Q: The target is a tRNA nuclease CdiA C-terminal domain-containing protein from Bacillota: MTGSLEGLTAAEKTVINDLTTVGKNVEIIPKTTATKTPDFLVNGVKTELKSLENPNLNTAITRIQKGFKQGAEVVIIDARQAGLTAEQASQVLTRASGTYEGKLLPGKVEIWTVEGIIKG

The starting nanobody, numbered sequentially, is: EVQLVESGGGVVQPGGSLRLSCAASGFTIKFVYMYWYRQAAGIERELIASINVAGGTKYVDSVKGRFTISRDNSENTMYLQMNSLRAEDTGLYYCASDNPYSPTWWDEDDYYWGQGTLVTVSS

The two are predicted to dock like this:
């Protein structure tokens, strides 16, 4: 892990810690005046890290779409605290994919649930 | 125990067709990407087709228009319909899936893998 944890939310730190625990290299690119949120590189791949507080499917879909619009190649949604089920996460991925041509997401999505990681 | 078992390989003449199956057990395929890879002798295995959770598909150029990946979530099985087969399609065909228990992406070392089924295209 490189960069500073200063200014990151507790939820962001939790995801970063879990990624580093499984051997991923996380680089934190600090905010600039042109960007209001930090960028993350996970094994060199631009990654959006988001956490859900509530099991709101539309919120998760919007975050996936925004992450790809902002240039992320991977979007991670940590939904473990929100209580999102694997079936609900699958519905998020299906609905989000349906908003893109050919039902193809522009990159990879992981929705982390207590039941497992649902990968789109 | 997680298993992926390919079947449907065989010997076929150029221009012929085969349908491969990949039966999954120990997890449900509906929550993950599924993949077909092939490996010709002396070459690293290559990704040739993928299907996502929503049914979206991708193909490498060499198989586009000839091969169709599909899945049947109710049977927990993925398929590869191979038409207009050529000698260069000869090889071992592997099915693979994402691992729903590991935070990985595009990492073949972490996929679940089948044992492979042999396809031979010869006249």
């Amino acid at each position: 892990m490189t960069g500073s944890l200063e200014g990151l939310t507790a939820a962001e730190k939790t995801v970063i810690n879990d990624l580093t625990t499984v051997g991923k290299n996380v680089e934190i690119i600090p905010k600039t005046t042109a960007t209001k949120t930090p960028d993350f590189l996970v094994n060199g791949v631009k990654t959006e890290l988001k956490s859900l507080e509530n099991p709101n499917l539309n919120t998760a879909i919007t975050r996936i779409q925004k992450g790809f619009k902002q240039g992320a190649e991977v979007v991670i949604i940590d939904a473990r605290q929100a209580g999102l089920t694997a079936e609900q996460a699958s519905q998020v991925l299906t609905r989000a994919s349906g908003t893109y041509e050919g039902k193809l997401l522009p990159g990879k999505v992981e929705i982390w649930t207590v039941e497992g990681i649902i990968k789109g | 125990e997680v298993q992926l078992v390919e079947s449907g390989g065989g010997v076929v003449q150029p221009g012929g067709s085969l349908r491969l199956s990949c039966a999954a057990s120990g997890f449900t395929i509906k929550f993950v990407y599924m993949y077909w890879y092939r490996q010709a002798a002396g070459i690293e295995r290559e990704l040739i087709a993928s299907i996502n959770v929503a049914g979206g598909t991708k193909y490498v150029d060499s198989v586009k228009g000839r091969f169709t990946i599909s899945r049947d979530n109710s049977e927990n099985t993925m398929y590869l319909q191979m038409n207009s087969l050529r000698a260069e399609d000869t090889g071992l065909y592997y099915c693979a899936s994402d691992n729903p228990y590991s935070p990985t992406w595009w990492d073949e070392d972490d996929y679940y893998w089948g044992q492979g089924t042999l396809v031979t295209v010869s006249s």

A: All structures and outcomes here come from computer predictions of the binding interface, not from measurements.

Q: The first candidate makes the binder edits F31Y and V53A. F31 rests against target A86, E87, S90 and I118 and shares a backbone hydrogen bond with K119, while V53 grazes target S90, T94 and K119. True or false: it is predicted to bind about as well as the start?

A: False; it is predicted to bind worse. It has no reliable placement on the target, so contacts cannot show which edit is responsible.

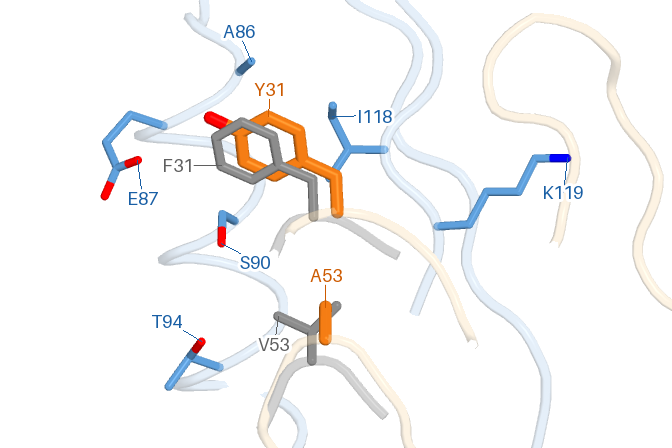
F31Y and V53A are shown with old side chains gray, new ones orange, and target A86, E87, S90, T94, I118 and K119 blue. Dashes in these pictures mark polar contacts in a single prediction; the text goes by what most predictions agree on, which may be fewer bonds.

Q: Suppose F31Y comes with A54S, whose original alanine sits against target T94. Is predicted binding stronger or weaker than at the start?

A: Weaker, and again the bound arrangement is uncertain. Both candidates share F31Y, but neither tests it alone.

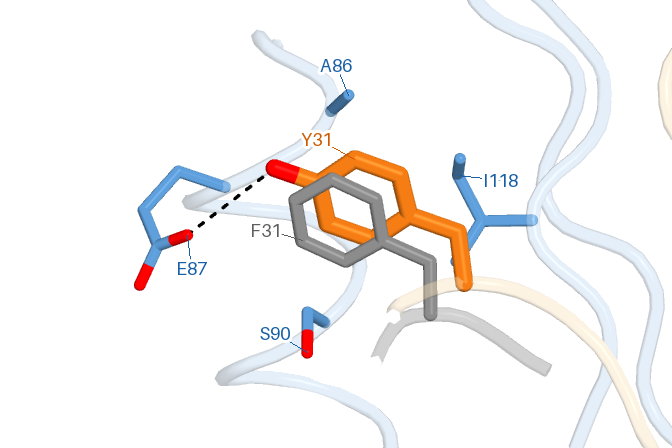
F31Y is shown with target A86, E87, S90 and I118.

Q: A54Q replaces that same alanine, and D98Y replaces a CDR3 aspartate that forms a salt bridge with target K108 and touches K119. Tell me if they compromise binding.

A: Yes, predicted binding suffers, and the start remains the current lead. No dependable complex emerges, so a lost charge pair and crowding near target T94 are only possible explanations.

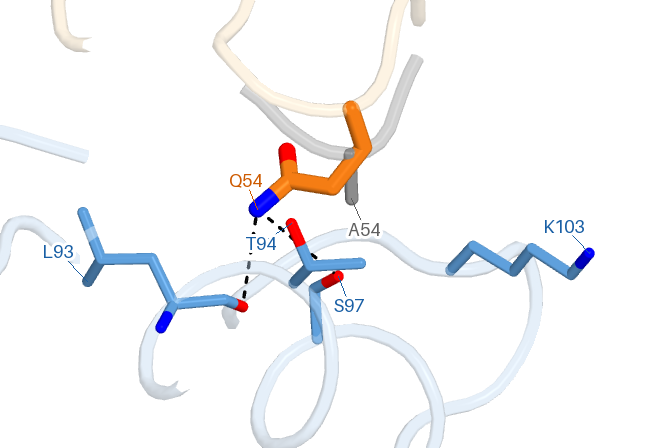
A54Q is shown with target L93, T94, S97 and K103.

Q: Take P100M and D110Q in CDR3. P100 shares a backbone hydrogen bond with target I117, and D110 has no lasting contact. Is it true that predicted binding stays about equal?

A: No, it is predicted to be far better, and this becomes the current lead. M100 keeps the backbone bond and lies against target G116 and I118, while Q110 makes no consistent contact. Binder Y101 also gains target G116, and W105 gains target K119 and G120. Methionine's flexible, nonpolar side chain plausibly covers this strand better, though the edits' contributions cannot be separated.

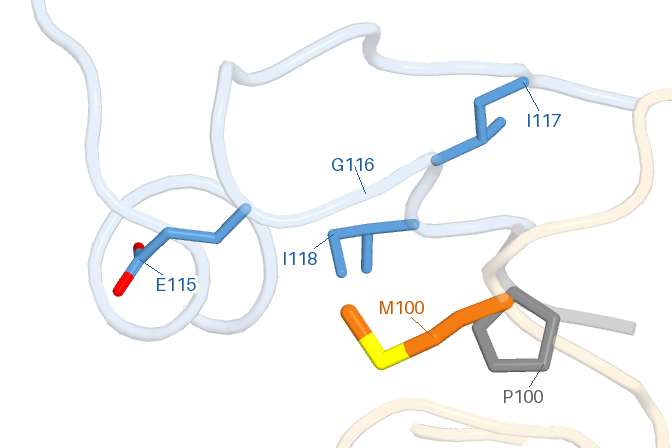
P100M is shown with target E115, G116, I117 and I118.

Q: In that lead, V53 touches target S90 and A54 touches target T94. Do V53A and A54S make a stronger or weaker binder?

A: A weaker one, by prediction. A53 loses its hold, and S54 only brushes T94. Binder N52 loses its hydrogen bond to the target K103 backbone, K58 leaves target L104, and W105 trades target K108 for V42. Less nonpolar surface may loosen CDR2 against the helix.

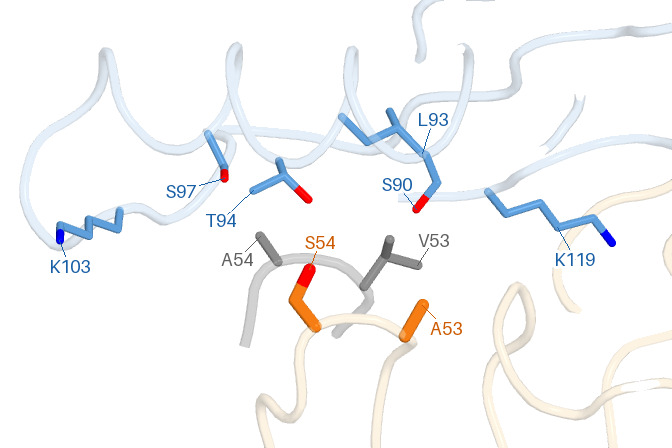
V53A and A54S are shown with target S90, L93, T94, S97 and K103.

Q: Now A54S is paired with W106F, replacing a tryptophan that leans on target K108. Does that compromise binding?

A: Yes, predicted binding is far worse. S54 hydrogen-bonds to target T94, but the N52 and K58 contacts disappear again. F106 sits against target K24 and V45 instead, suggesting that a smaller ring may seat CDR3 differently.

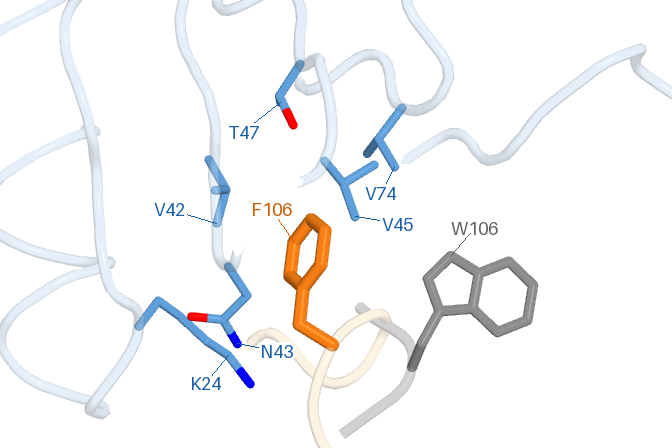
W106F is shown near target K24, V42, V45 and V74, with the old binder laid onto the new pose.

Q: Consider A54S with W105F. W105 touches target K108, V109, E110, K119 and G120, and hydrogen-bonds to E110. True or false: this roughly matches the current lead?

A: False; it is expected to bind worse. S54 hydrogen-bonds to target T94, yet N52 loses its bond to target K103. F105 settles on target V42, V74 and I76. Its ring cannot donate a hydrogen bond as tryptophan's can, which may contribute.

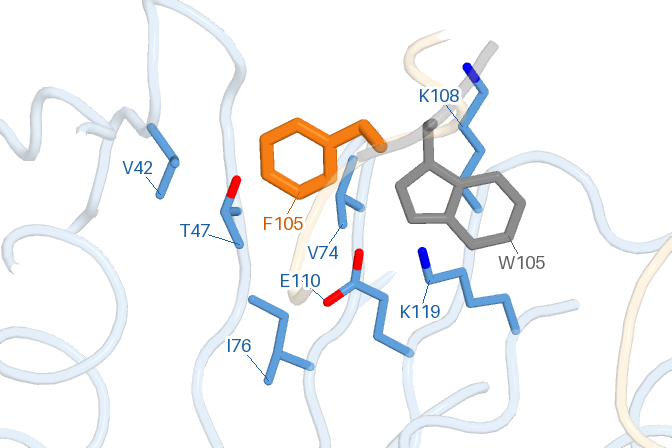
W105F is shown with target V42, V74, I76, K108, E110 and K119.

Q: What about F31Y with V32S? F31 lies against target A86, E87, S90 and I118, while V32 has no regular contact. Stronger or weaker?

A: Far stronger in the prediction, so both edits join P100M and D110Q in the current lead. Y31 gives up I118 but keeps the helix contacts and hydrogen-bonds to E87. S32 has no steady partner, and binder Y101 and W105 lose target G116 and G120, respectively. The new bond may help, or serine may reshape CDR1. Since F31Y also appears in two weaker candidates, any benefit from it seems to depend on context.

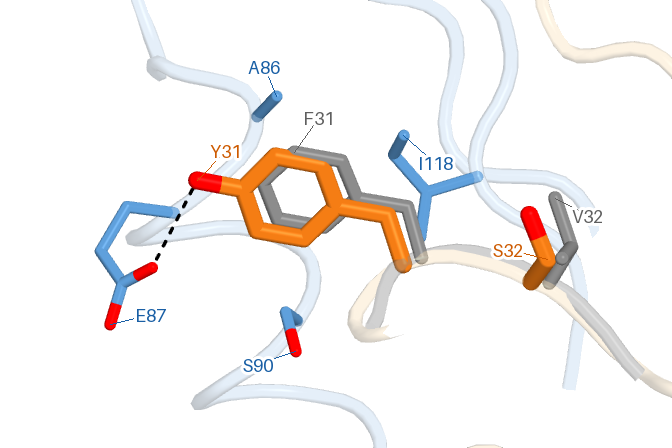
F31Y and V32S are shown with target A86, E87, S90 and I118.

Q: Y31F removes the hydroxyl near target E87, and P103I replaces a proline touching target V22. Tell me if binding is compromised.

A: No, predicted binding is about the same, and the current lead stays. F31 regains target I118 and I103 adds target W112 and I117, while M100 loses target E115 and I118. Either gains offset losses, or the E87 hydrogen bond matters little.

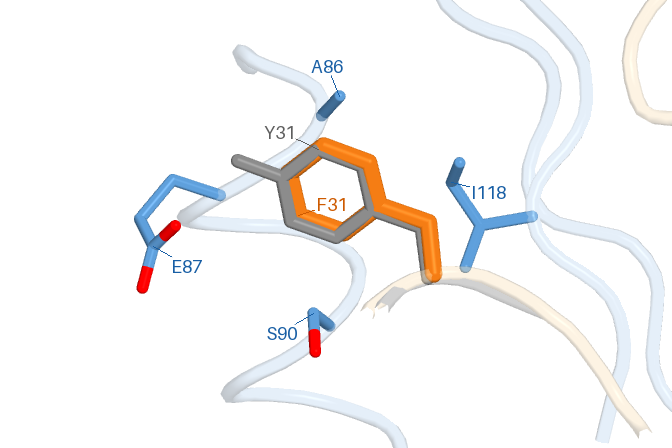
Y31F is shown with target A86, E87, S90 and I118.

Q: A54R changes the alanine beside target T94. W106Q changes a tryptophan that now touches target K108, E110 and K119 and hydrogen-bonds to E110. True or false: predicted binding is about equal?

A: False; it is far worse, with no trustworthy docking arrangement. Arginine may be too long for its site, and glutamine may lack the broad face needed to cover the lysine side chains.

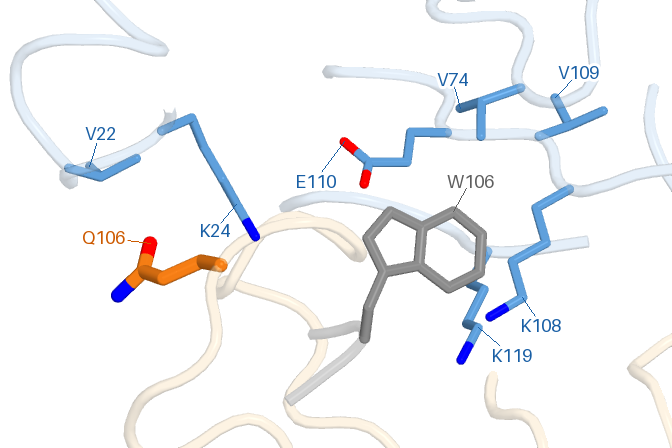
W106Q is laid onto the earlier design's pose, near target K24, K108, E110 and K119.

Q: A54W and P103I alter the residues against target T94 and V22, respectively. Is this candidate stronger or weaker than the current lead?

A: It is predicted to be far weaker, and its position on the target is unresolved. P103I is tolerated alongside Y31F, so suspicion falls on tryptophan crowding the helix.

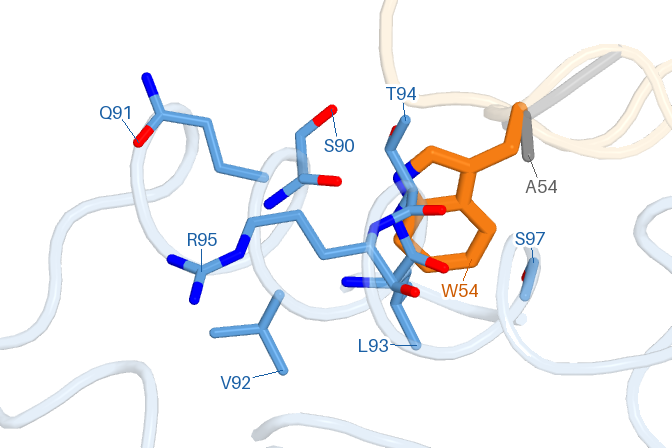
A54W is laid onto the earlier design's pose, near target S90, L93, T94 and S97.

Q: Do K58L and W105H compromise binding? K58 rests on target L104, and W105 on target E110 and K119.

A: Yes, severely, according to the prediction, which finds no convincing fit. Histidine offers less surface than tryptophan and leucine less reach than lysine, so either could be responsible.

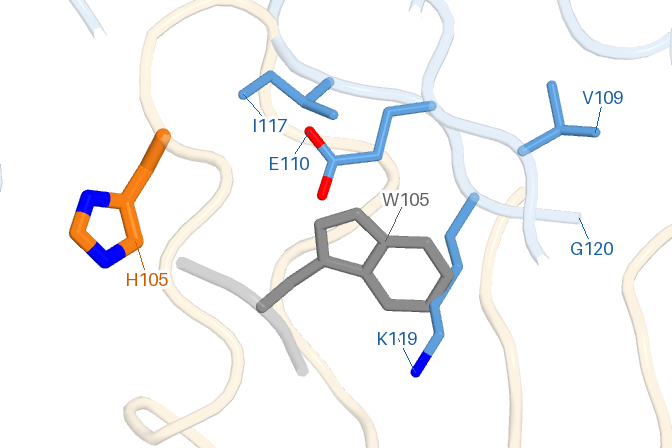
W105H is laid onto the earlier design's pose, near target V109, E110 and K119.

Q: Y31F, beside target E87, comes with M100R. M100 covers target E115, G116 and I118 and bonds to the I117 backbone. True or false: this is on par with the current lead?

A: False; modelled binding is far worse, with no reliable complex to inspect. Y31F is tolerated alongside P103I, so arginine is the likelier cause. Its charge may suit this strand poorly, despite target E115 nearby.

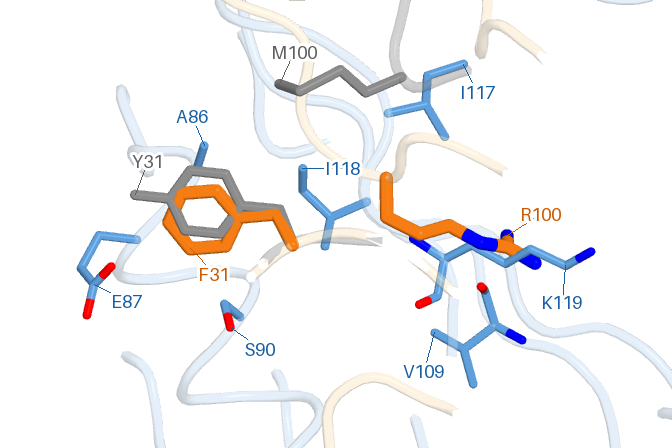
M100R and Y31F are laid onto the earlier design's pose, near target A86, E87, S90, I117 and I118.

Q: Y35K changes a residue without a stable contact, and W105E replaces the ring on target E110 and K119. Stronger or weaker?

A: Far weaker, as computed. E105 forms a salt bridge with target K24, and binder P103 and T104 gain contacts, but M100 loses target E115 and I118. Glutamate may be repelled by target E110, and Y35K could also disturb the nanobody itself.

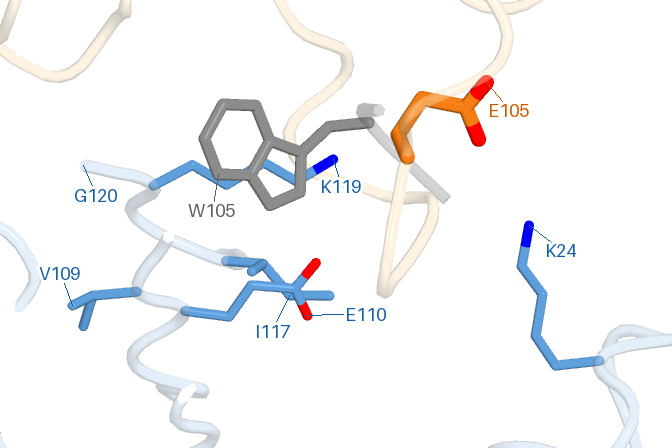
W105E is shown with target K24, V109, E110 and K119.

Q: Y35W alters that same tyrosine, and S102K replaces a serine that skims target I117. Tell me if they compromise binding.

A: No, predicted binding is about unchanged, so neither is carried forward. W35 has no lasting target contact. K102 makes a backbone hydrogen bond to target K119, and binder D98 gains a salt bridge with that lysine. These additions bring no clear gain, for reasons the contacts do not reveal.

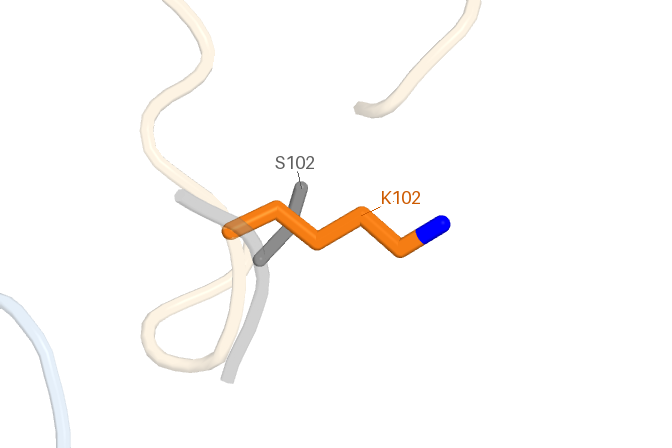
S102K is shown with no target residue close enough to be drawn.

Q: Which design is best overall?

A: The one carrying F31Y, V32S, P100M and D110Q, which has a confidently modelled interface and is predicted to bind far better than the start: EVQLVESGGGVVQPGGSLRLSCAASGFTIKYSYMYWYRQAAGIERELIASINVAGGTKYVDSVKGRFTISRDNSENTMYLQMNSLRAEDTGLYYCASDNMYSPTWWDEDQYYWGQGTLVTVSS

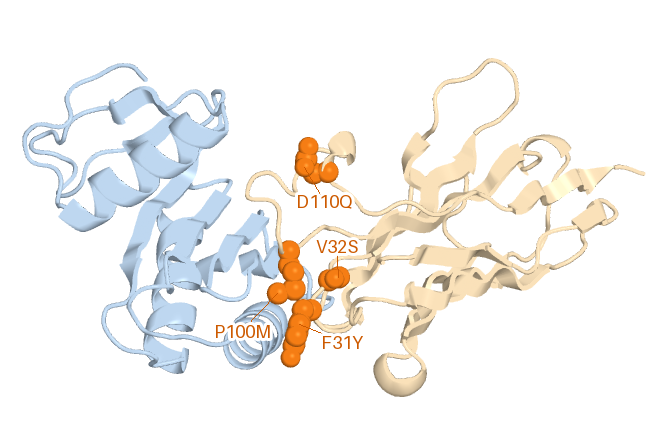
The whole final complex shows the target in pale blue and the binder in pale orange, with side chains that differ from the start as orange spheres.

Q: What does this target want from a binder?

A: The predictions favor a CDR3 that pairs its backbone with target I117, lays a nonpolar M100 along that strand, and spreads the large rings of W105 and W106 over target K108, E110 and K119. At the target helix, they favor an aromatic binder residue 31, a positive K30 paired with target E87, and a small A54 against target T94. Binder N52 and K58 hold the target's K103 and L104 loop.

They disfavor polar or bulky replacements at binder position 54, arginine at 100, and smaller side chains at 105 or 106, even where new hydrogen bonds or salt bridges form. Positions 102 and 103 appear more forgiving. Because every candidate carries two edits, these preferences for single positions remain inferences.